# Shaping a minibinder against a dehydratase

The target is 4a-hydroxytetrahydrobiopterin dehydratase from Chloroflexota: MPRILKIYSPDEIRQRLAGHTDWSLGDDNQLHASYTLKNFAQVMLFVNAIAHLAETANHHPDLLIHDWKHLTISLMTHDQGGITDLDLNLIQQIDALPRYAPA

The starting design is a minibinder of 94 residues: GDDDGDLDEEEKLRIFVKLYMKGVKRLAKIIDEKRKIEEEELGEEAKEKLKKKIKKAIKKNEKDAKIIKKLYPDDPEAPEVFEQMANYLKTLLQ

Folding the sequences together gives this model.
């Protein structure tokens, strides 16, 4: 059965992002989050967890690891040209991931 | 001492990472199955089967939290990682 994906307006996106304080809608019409973690190992652990969620959902964000302990995520549904439930559902899953690792 | 001095810090971290990734994999499978049930409008048998899997996953995360609490007795945030995953799974039972 083909899936029909709603493309959300900017106002709807901002409403749906209420409570997801790490995420915002950028001028490029993509969802963005930035993280400063304790160290490179913690970044890699978080990235591996995100990768597993993305593979399971068959929906993949852009991930940029930079300056050894920083992670930037960018997310949209490229084949639909906008933000869909695929993006918003993945954000909920990423926000459910703990980001702590012991020293 | 009489703490966990038999394991060095690298071995403890390896155990933590292993259990963390097992928890993430359990969470991902449950979320994917829940979505399939909703999209395919599957019936009560599928929903009850998932509910049992969620309860089992909650218990595994709680057991892992206890393991990590013993490994890291001075770091209460470490076992909270697994408690957070268990609590999220509890919200999926609603």
């Amino acid at each position: 059965m083909p899936r029909i994906l709603k493309i959300y307006s900017p106002d709807e996106i901002r409403q749906r992002l209420a409570g997801h304080t790490d995420w915002s809608l950028g001028d490029d019409n993509q969802l963005h989050a930035s993280y400063t973690l304790k160290n490179f190992a913690q970044v890699m652990l978080f990235v591996n967890a995100i990768a597993h969620l993305a593979e399971t959902a068959n929906h993949h964000p852009d991930l940029l690891i930079h300056d050894w302990k920083h992670l930037t995520i960018s997310l949209m549904t490229h084949d639909q040209g906008g933000i869909t439930d695929l993006d918003l559902n993945l954000i909920q899953q990423i926000d459910a991931l703990p980001r702590y690792a012991p020293a | 001492g009489d703490d966990d001095g038999d394991l060095d810090e690298e071995e403890k971290l390896r155990i933590f990472v292993k259990l963390y990734m097992k928890g993430v994999k359990r969470l991902a499978k449950i979320i994917d199955e829940k979505r399939k049930i909703e999209e395919e409008e599957l019936g009560e048998e599928a929903k009850e089967k998932l509910k049992k899997k969620i309860k089992k996953a909650i218990k595994k995360n709680e057991k892992d939290a206890k393991i990590i609490k013993k490994l890291y007795p001075d770091d209460p945030e470490a076992p909270e990682v697994f408690e957070q995953m268990a609590n999220y799974l509890k919200t999926l039972l609603q």

The site combines a helical surface of the target (L45, N48, A49, H52, T56, Q93 and A96) with a loop near its C-terminus, from L97 to P102. Binder helix 1 runs along this surface, with L13 and F16 at the end of the target loop, Y20 and V24 in the middle, and I31 beside target Q93. Binder helix 3 and the loop before it meet target A96, P98, Y100 and P102.

All structures and effects on binding described here are computed, not measured. Each trial mutates the best design so far, called the template, and is compared with it.

## The facing surfaces of helices 1 and 3

Trial 1 combines V24P and A28K, and it underperforms badly in silico. In the template, binder V24 nestles among target A49, H52 and L97, while binder A28 rests against target T56. The variant cannot be placed reliably on the target. Proline may distort the middle of the helix, and lysine may crowd the space that alanine fits.

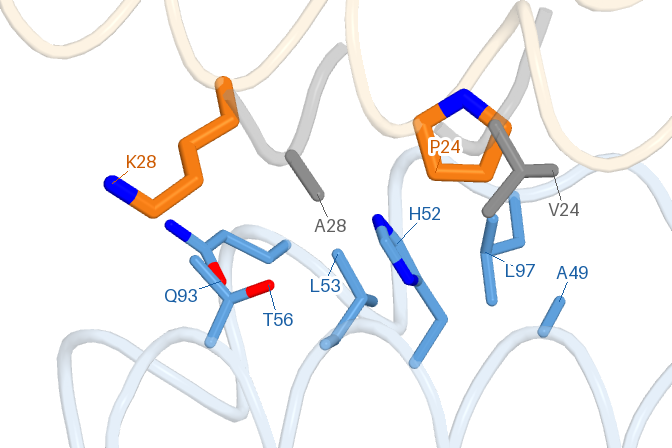
V24P and A28K near target A49, H52, T56 and L97, with old side chains in gray, new ones in orange and target residues in blue. Only one of the repeated predictions is pictured each time, with dashes for its possible hydrogen bonds; a bond that most other predictions lack is treated as absent in the text.

In trial 2, V24S with E39Q gives a large predicted loss. Again no dependable model of the complex emerges. Binder E39 has no lasting contact with the target, so suspicion falls on position 24, where a small, polar serine would cover target A49 and L97 less well than valine.

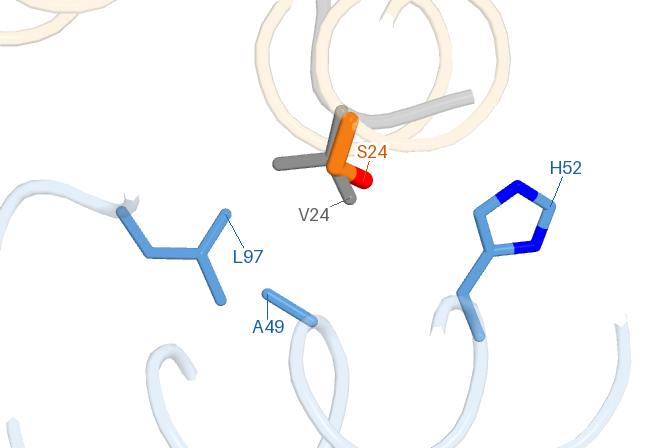
V24S beside target A49, H52 and L97.

Trial 3 makes A78L and Y88V in helix 3 and is predicted to destabilize the complex severely. Binder A78 only grazes target Y100, and binder Y88 lies on target A96. The new contacts are uncertain. Leucine could be too bulky at the first position, while valine has less reach than tyrosine and is a mediocre helix former.

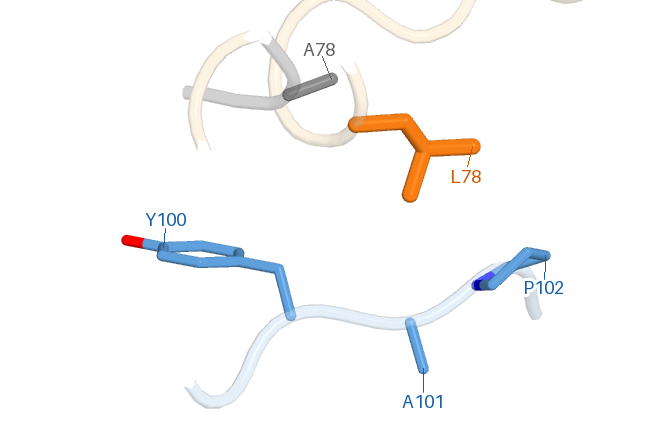
A78L with target Y100, A101 and P102.

K25R and R35I, in trial 4, are predicted to impair binding. Beforehand, binder K25 leans on target H52 and binder R35 just reaches target N89. Arginine keeps the positive charge in a broader group, whereas isoleucine removes a charge near a polar neighbour. With no trustworthy placement of the variant, the contacts cannot explain the loss.

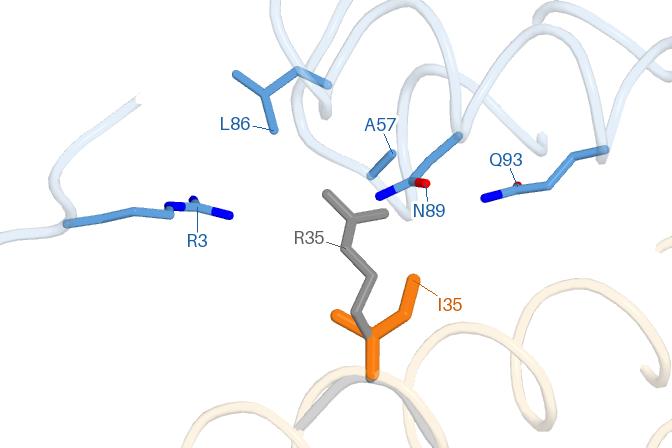
R35I, overlaid on the template's pose, near target L86, N89 and Q93.

Trial 5 brings together F16L, R35Q and E77D, for a large predicted loss. In the template, binder F16 covers target A101 and P102, binder E77 lies along target Y100, and binder R35 brushes target N89. All the replacements are smaller and may fall short of these partners, but how the variant sits is unresolved.

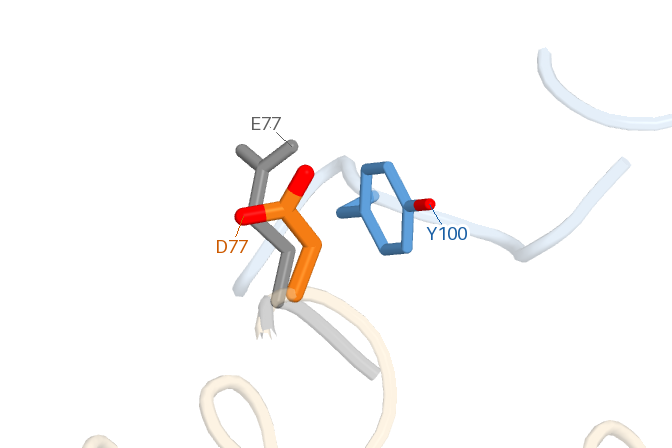
E77D, overlaid on the template's pose, beside target Y100.

## Around target L45 and P98

Trial 6, Y20W with M85F, underperforms in silico. Binder Y20 spans the site, touching target L45, A49 and P98 and hydrogen bonding to the P98 backbone. Tryptophan keeps L45 and A49 but lets go of P98, which binder residue 85 touches both before and after. Binder M21 also loses target A49, and binder V24 loses target L97, suggesting that the larger indole ring displaces its neighbours.

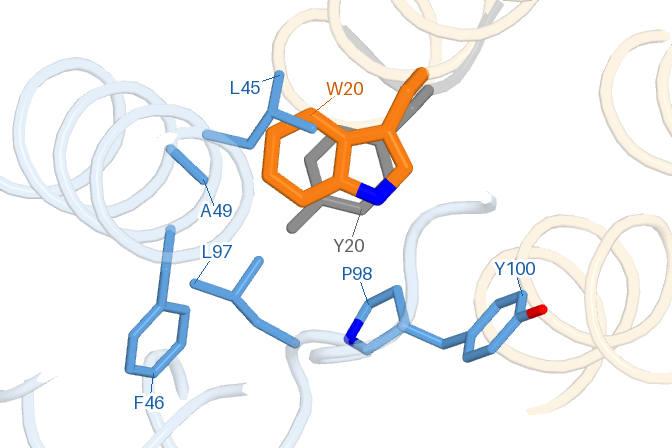
Y20W among target L45, A49, L97 and P98.

In trial 7, Y20F and K25T are predicted to destabilize the complex. Phenylalanine preserves the tyrosine's packing but lacks the hydroxyl that bonds to the backbone of target P98. Threonine hydrogen bonds to target H52, where lysine simply packs. The backbone of binder A28 gains a bond to target Q93, while binder F16 and D75 lose packing against target A101 and Y100, respectively. A looser hold on the target loop is a plausible cause.

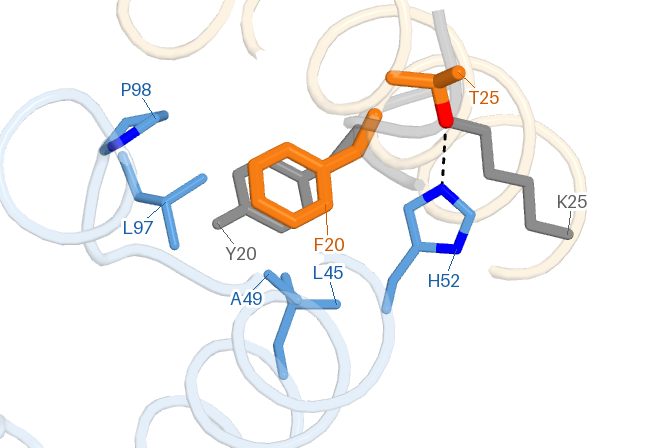
Y20F and K25T with target L45, A49, H52 and P98.

Trial 8 introduces F16Y, V17L and K25S, and the result is a predicted loss. Binder residue 16 moves from target A101 and P102 to L45, which residue 17 now only skims, while S25 stays against target H52. Binder Y20 and D75 lose their hydrogen bonds to the target loop, and binder Y72 leaves target P102. New contacts with target Q93 and K38 apparently do not compensate.

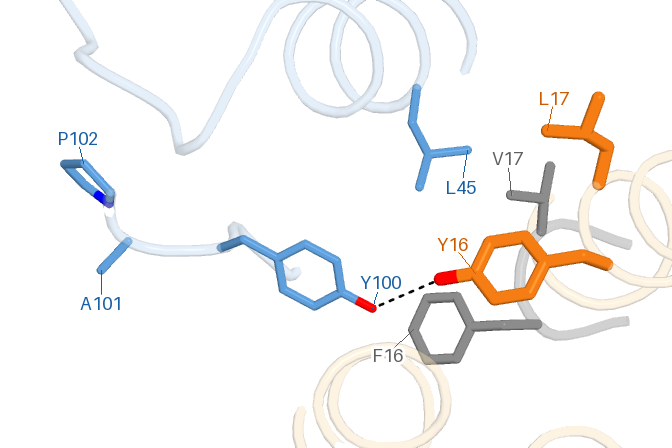
F16Y and V17L near target L45, Y100, A101 and P102.

Trial 9 pairs L13F with V17E and outperforms the template in silico. Binder L13 touches target P102, whereas the larger F13 reaches target A41. Glutamate keeps valine's contact with target L45, presumably through its methylene groups. Binder F16 gains L45 too, and the backbone of binder A28 bonds to target Q93. Fuller coverage of the A41 and L45 patch may explain the gain, though neither mutation is tested alone. Both enter the template.

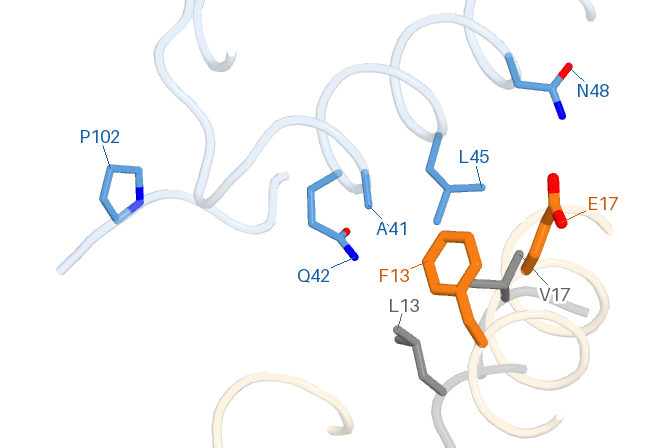
L13F and V17E with target A41, L45, N48 and P102.

Y20R and V81A, in trial 10, are predicted to impair binding. In this template, binder Y20 packs against target L45 and A49. Arginine touches L45 and P98 and bonds to the L45 backbone, but gives up A49. Shortening binder V81 keeps target P98 and sacrifices target Y100. Despite added contacts with target T56 and A96, binder F13, F16 and M21 lose target A41, L45 and N48, respectively, so thinner packing may be responsible.

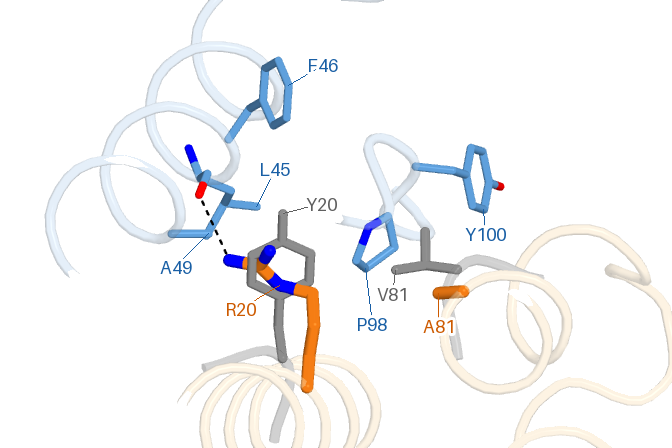
Y20R and V81A among target L45, A49, P98 and Y100.

Trial 11, F16A with R35K, produces a large predicted loss. Binder F16 lies on target L45, but alanine finds no stable partner. At position 35, arginine's packing against target N89 dwindles to a glancing touch with lysine. Binder E17 gains a hydrogen bond to target N48, which seems a poor exchange for a buried aromatic ring.

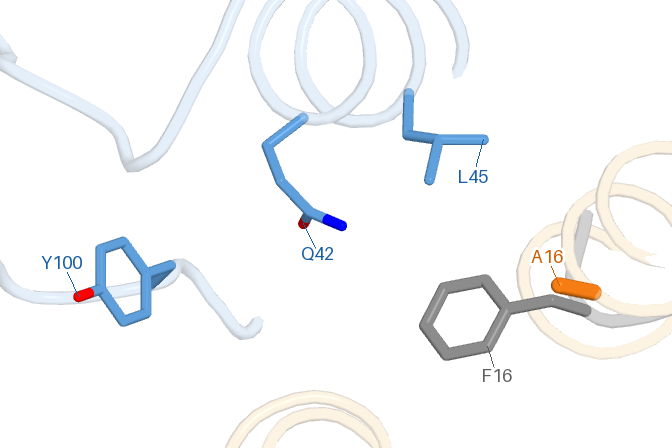
F16A near target Q42, L45 and Y100.

With Y20Q and V81I, trial 12 underperforms in silico. Glutamine retains target L45 but not A49, while isoleucine meets target P98 and Y100 just as valine does. Binder F13 loses target A41, although contacts appear with target N48, H52 and Q92. The likelier cause is the flexible, polar amide replacing a ring on a nonpolar surface.

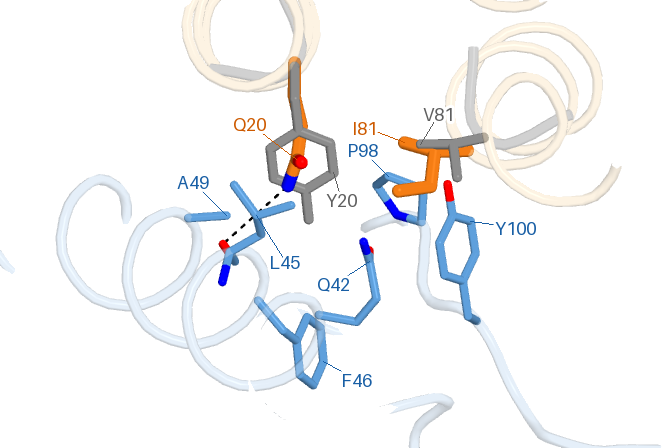
Y20Q and V81I with target L45, A49, P98 and Y100.

Trial 13 makes E17D and E39I and is predicted to destabilize the complex greatly. Aspartate has glutamate's charge but is a methylene shorter, and it scarcely reaches target L45. Binder residue 39 has no persistent target contact in either form, and binder R35 gains a hydrogen bond to target N89. Reduced packing and aspartate's weak helix propensity could both matter, though E39I may also affect the binder itself.

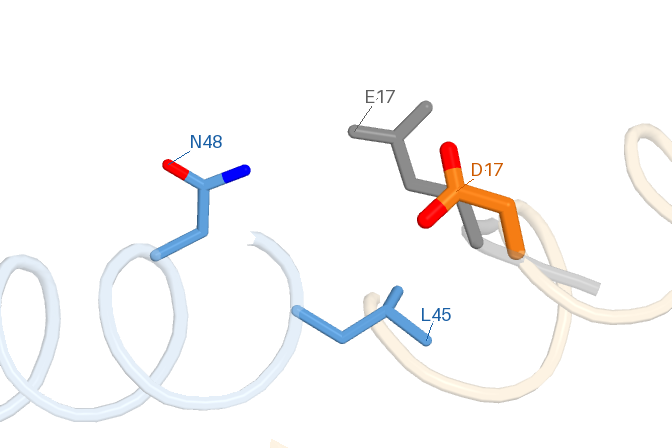
E17D beside target L45 and N48.

## The flanks of the interface

In trial 14, K25A and M85F give a large predicted gain. Alanine makes only faint contact with target H52, lysine's former partner, and binder V24 now packs against that histidine. F85 takes methionine's place on target P98, where an aromatic face suits the proline ring. Binder A28 loses its bond to target Q93, and binder R35 its packing on target N89.

The share of each mutation is unknown. M85F also appears in the predicted loss of trial 6, and short residues at position 25 in those of trials 7 and 8, always with other mutations and on the earlier template. K25A and M85F are both carried forward.

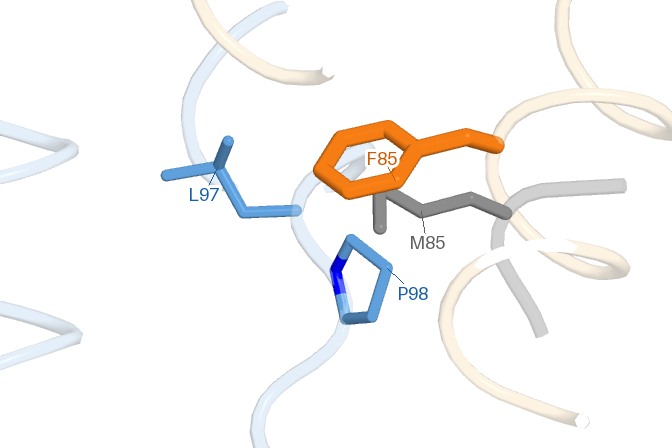
M85F beside target L97 and P98.

Trial 15, D75K with E77D, leaves predicted binding essentially unchanged. In the binder loop, D75 packs against target Y100 and hydrogen bonds to it, while lysine instead lies on target P102 and bonds to its backbone. Binder residue 77 keeps target Y100, and binder F13 adds target A101 and A103. One attachment to the target loop seems to substitute for another, and the template stays as it is.

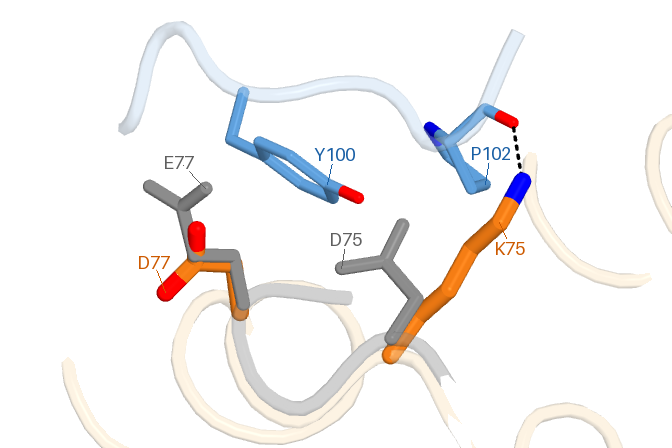
D75K and E77D with target Y100 and P102.

Trial 16 combines E10D, I31P and R35Q and is predicted to improve binding. Binder residue 10 has no steady partner before or after, and residue 35 gives up its marginal contact with target N89. Proline, like isoleucine, rests on target Q93, which now hydrogen bonds to the backbones of binder L27 and A28. Binder K29 gains target T56, while binder Y20 loses target A49.

Proline has no amide hydrogen, so it may free carbonyls in the preceding helical turn for target Q93. This remains an inference, since the mutations arrive together. All three are kept.

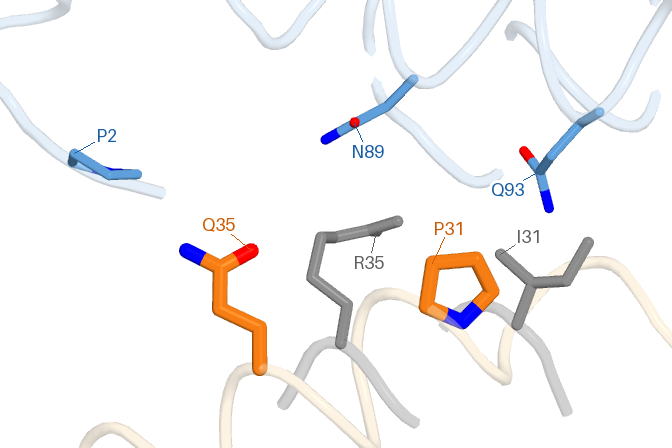
I31P and R35Q near target N89 and Q93.

## The interface as a whole

The best design comes from trial 16 and far outperforms the start in silico. It carries E10D, L13F, V17E, K25A, I31P, R35Q and M85F.

Its sequence is: GDDDGDLDEDEKFRIFEKLYMKGVARLAKIPDEKQKIEEEELGEEAKEKLKKKIKKAIKKNEKDAKIIKKLYPDDPEAPEVFEQFANYLKTLLQ

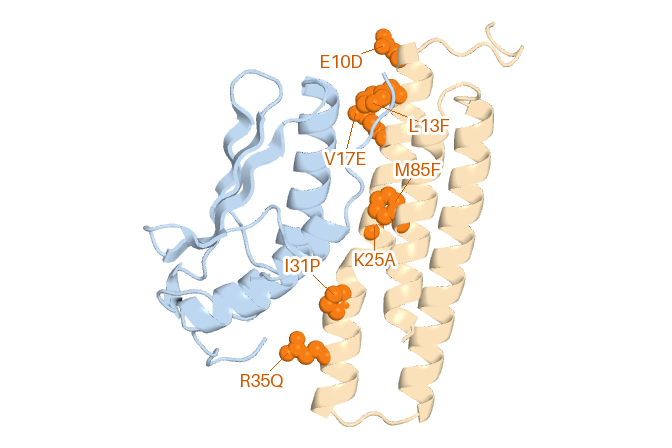
The whole final complex, with the target in pale blue, the binder in pale orange and side chains that differ from the start as orange spheres.

The predictions favor a binder that covers the target's nonpolar helical patch while holding the adjacent loop. On helix 1, that means phenylalanines at 13 and 16, spanning target A41, L45, A101 and P102, and a residue at 17 that reaches L45, as glutamate does. Tyrosine is preferred at 20, offering a ring for packing and a hydroxyl for the backbone of target P98. A compact, nonpolar valine at 24 fits among target A49, H52, L53 and L97.

On helix 3, the favored design places V81, F85 and Y88 over target A96, P98 and Y100, while binder positions 75 and 77 tolerate at least one other charged pairing. It also has a small alanine at 25 and a proline at 31, beside backbone groups that bond to target Q93.

Because every trial changes several residues, the warnings are provisional. The predictions disfavor proline or serine at binder position 24, replacing Y20 or F16, aspartate at 17, and A78L together with Y88V. Above all, they discourage trading central nonpolar packing for extra hydrogen bonds.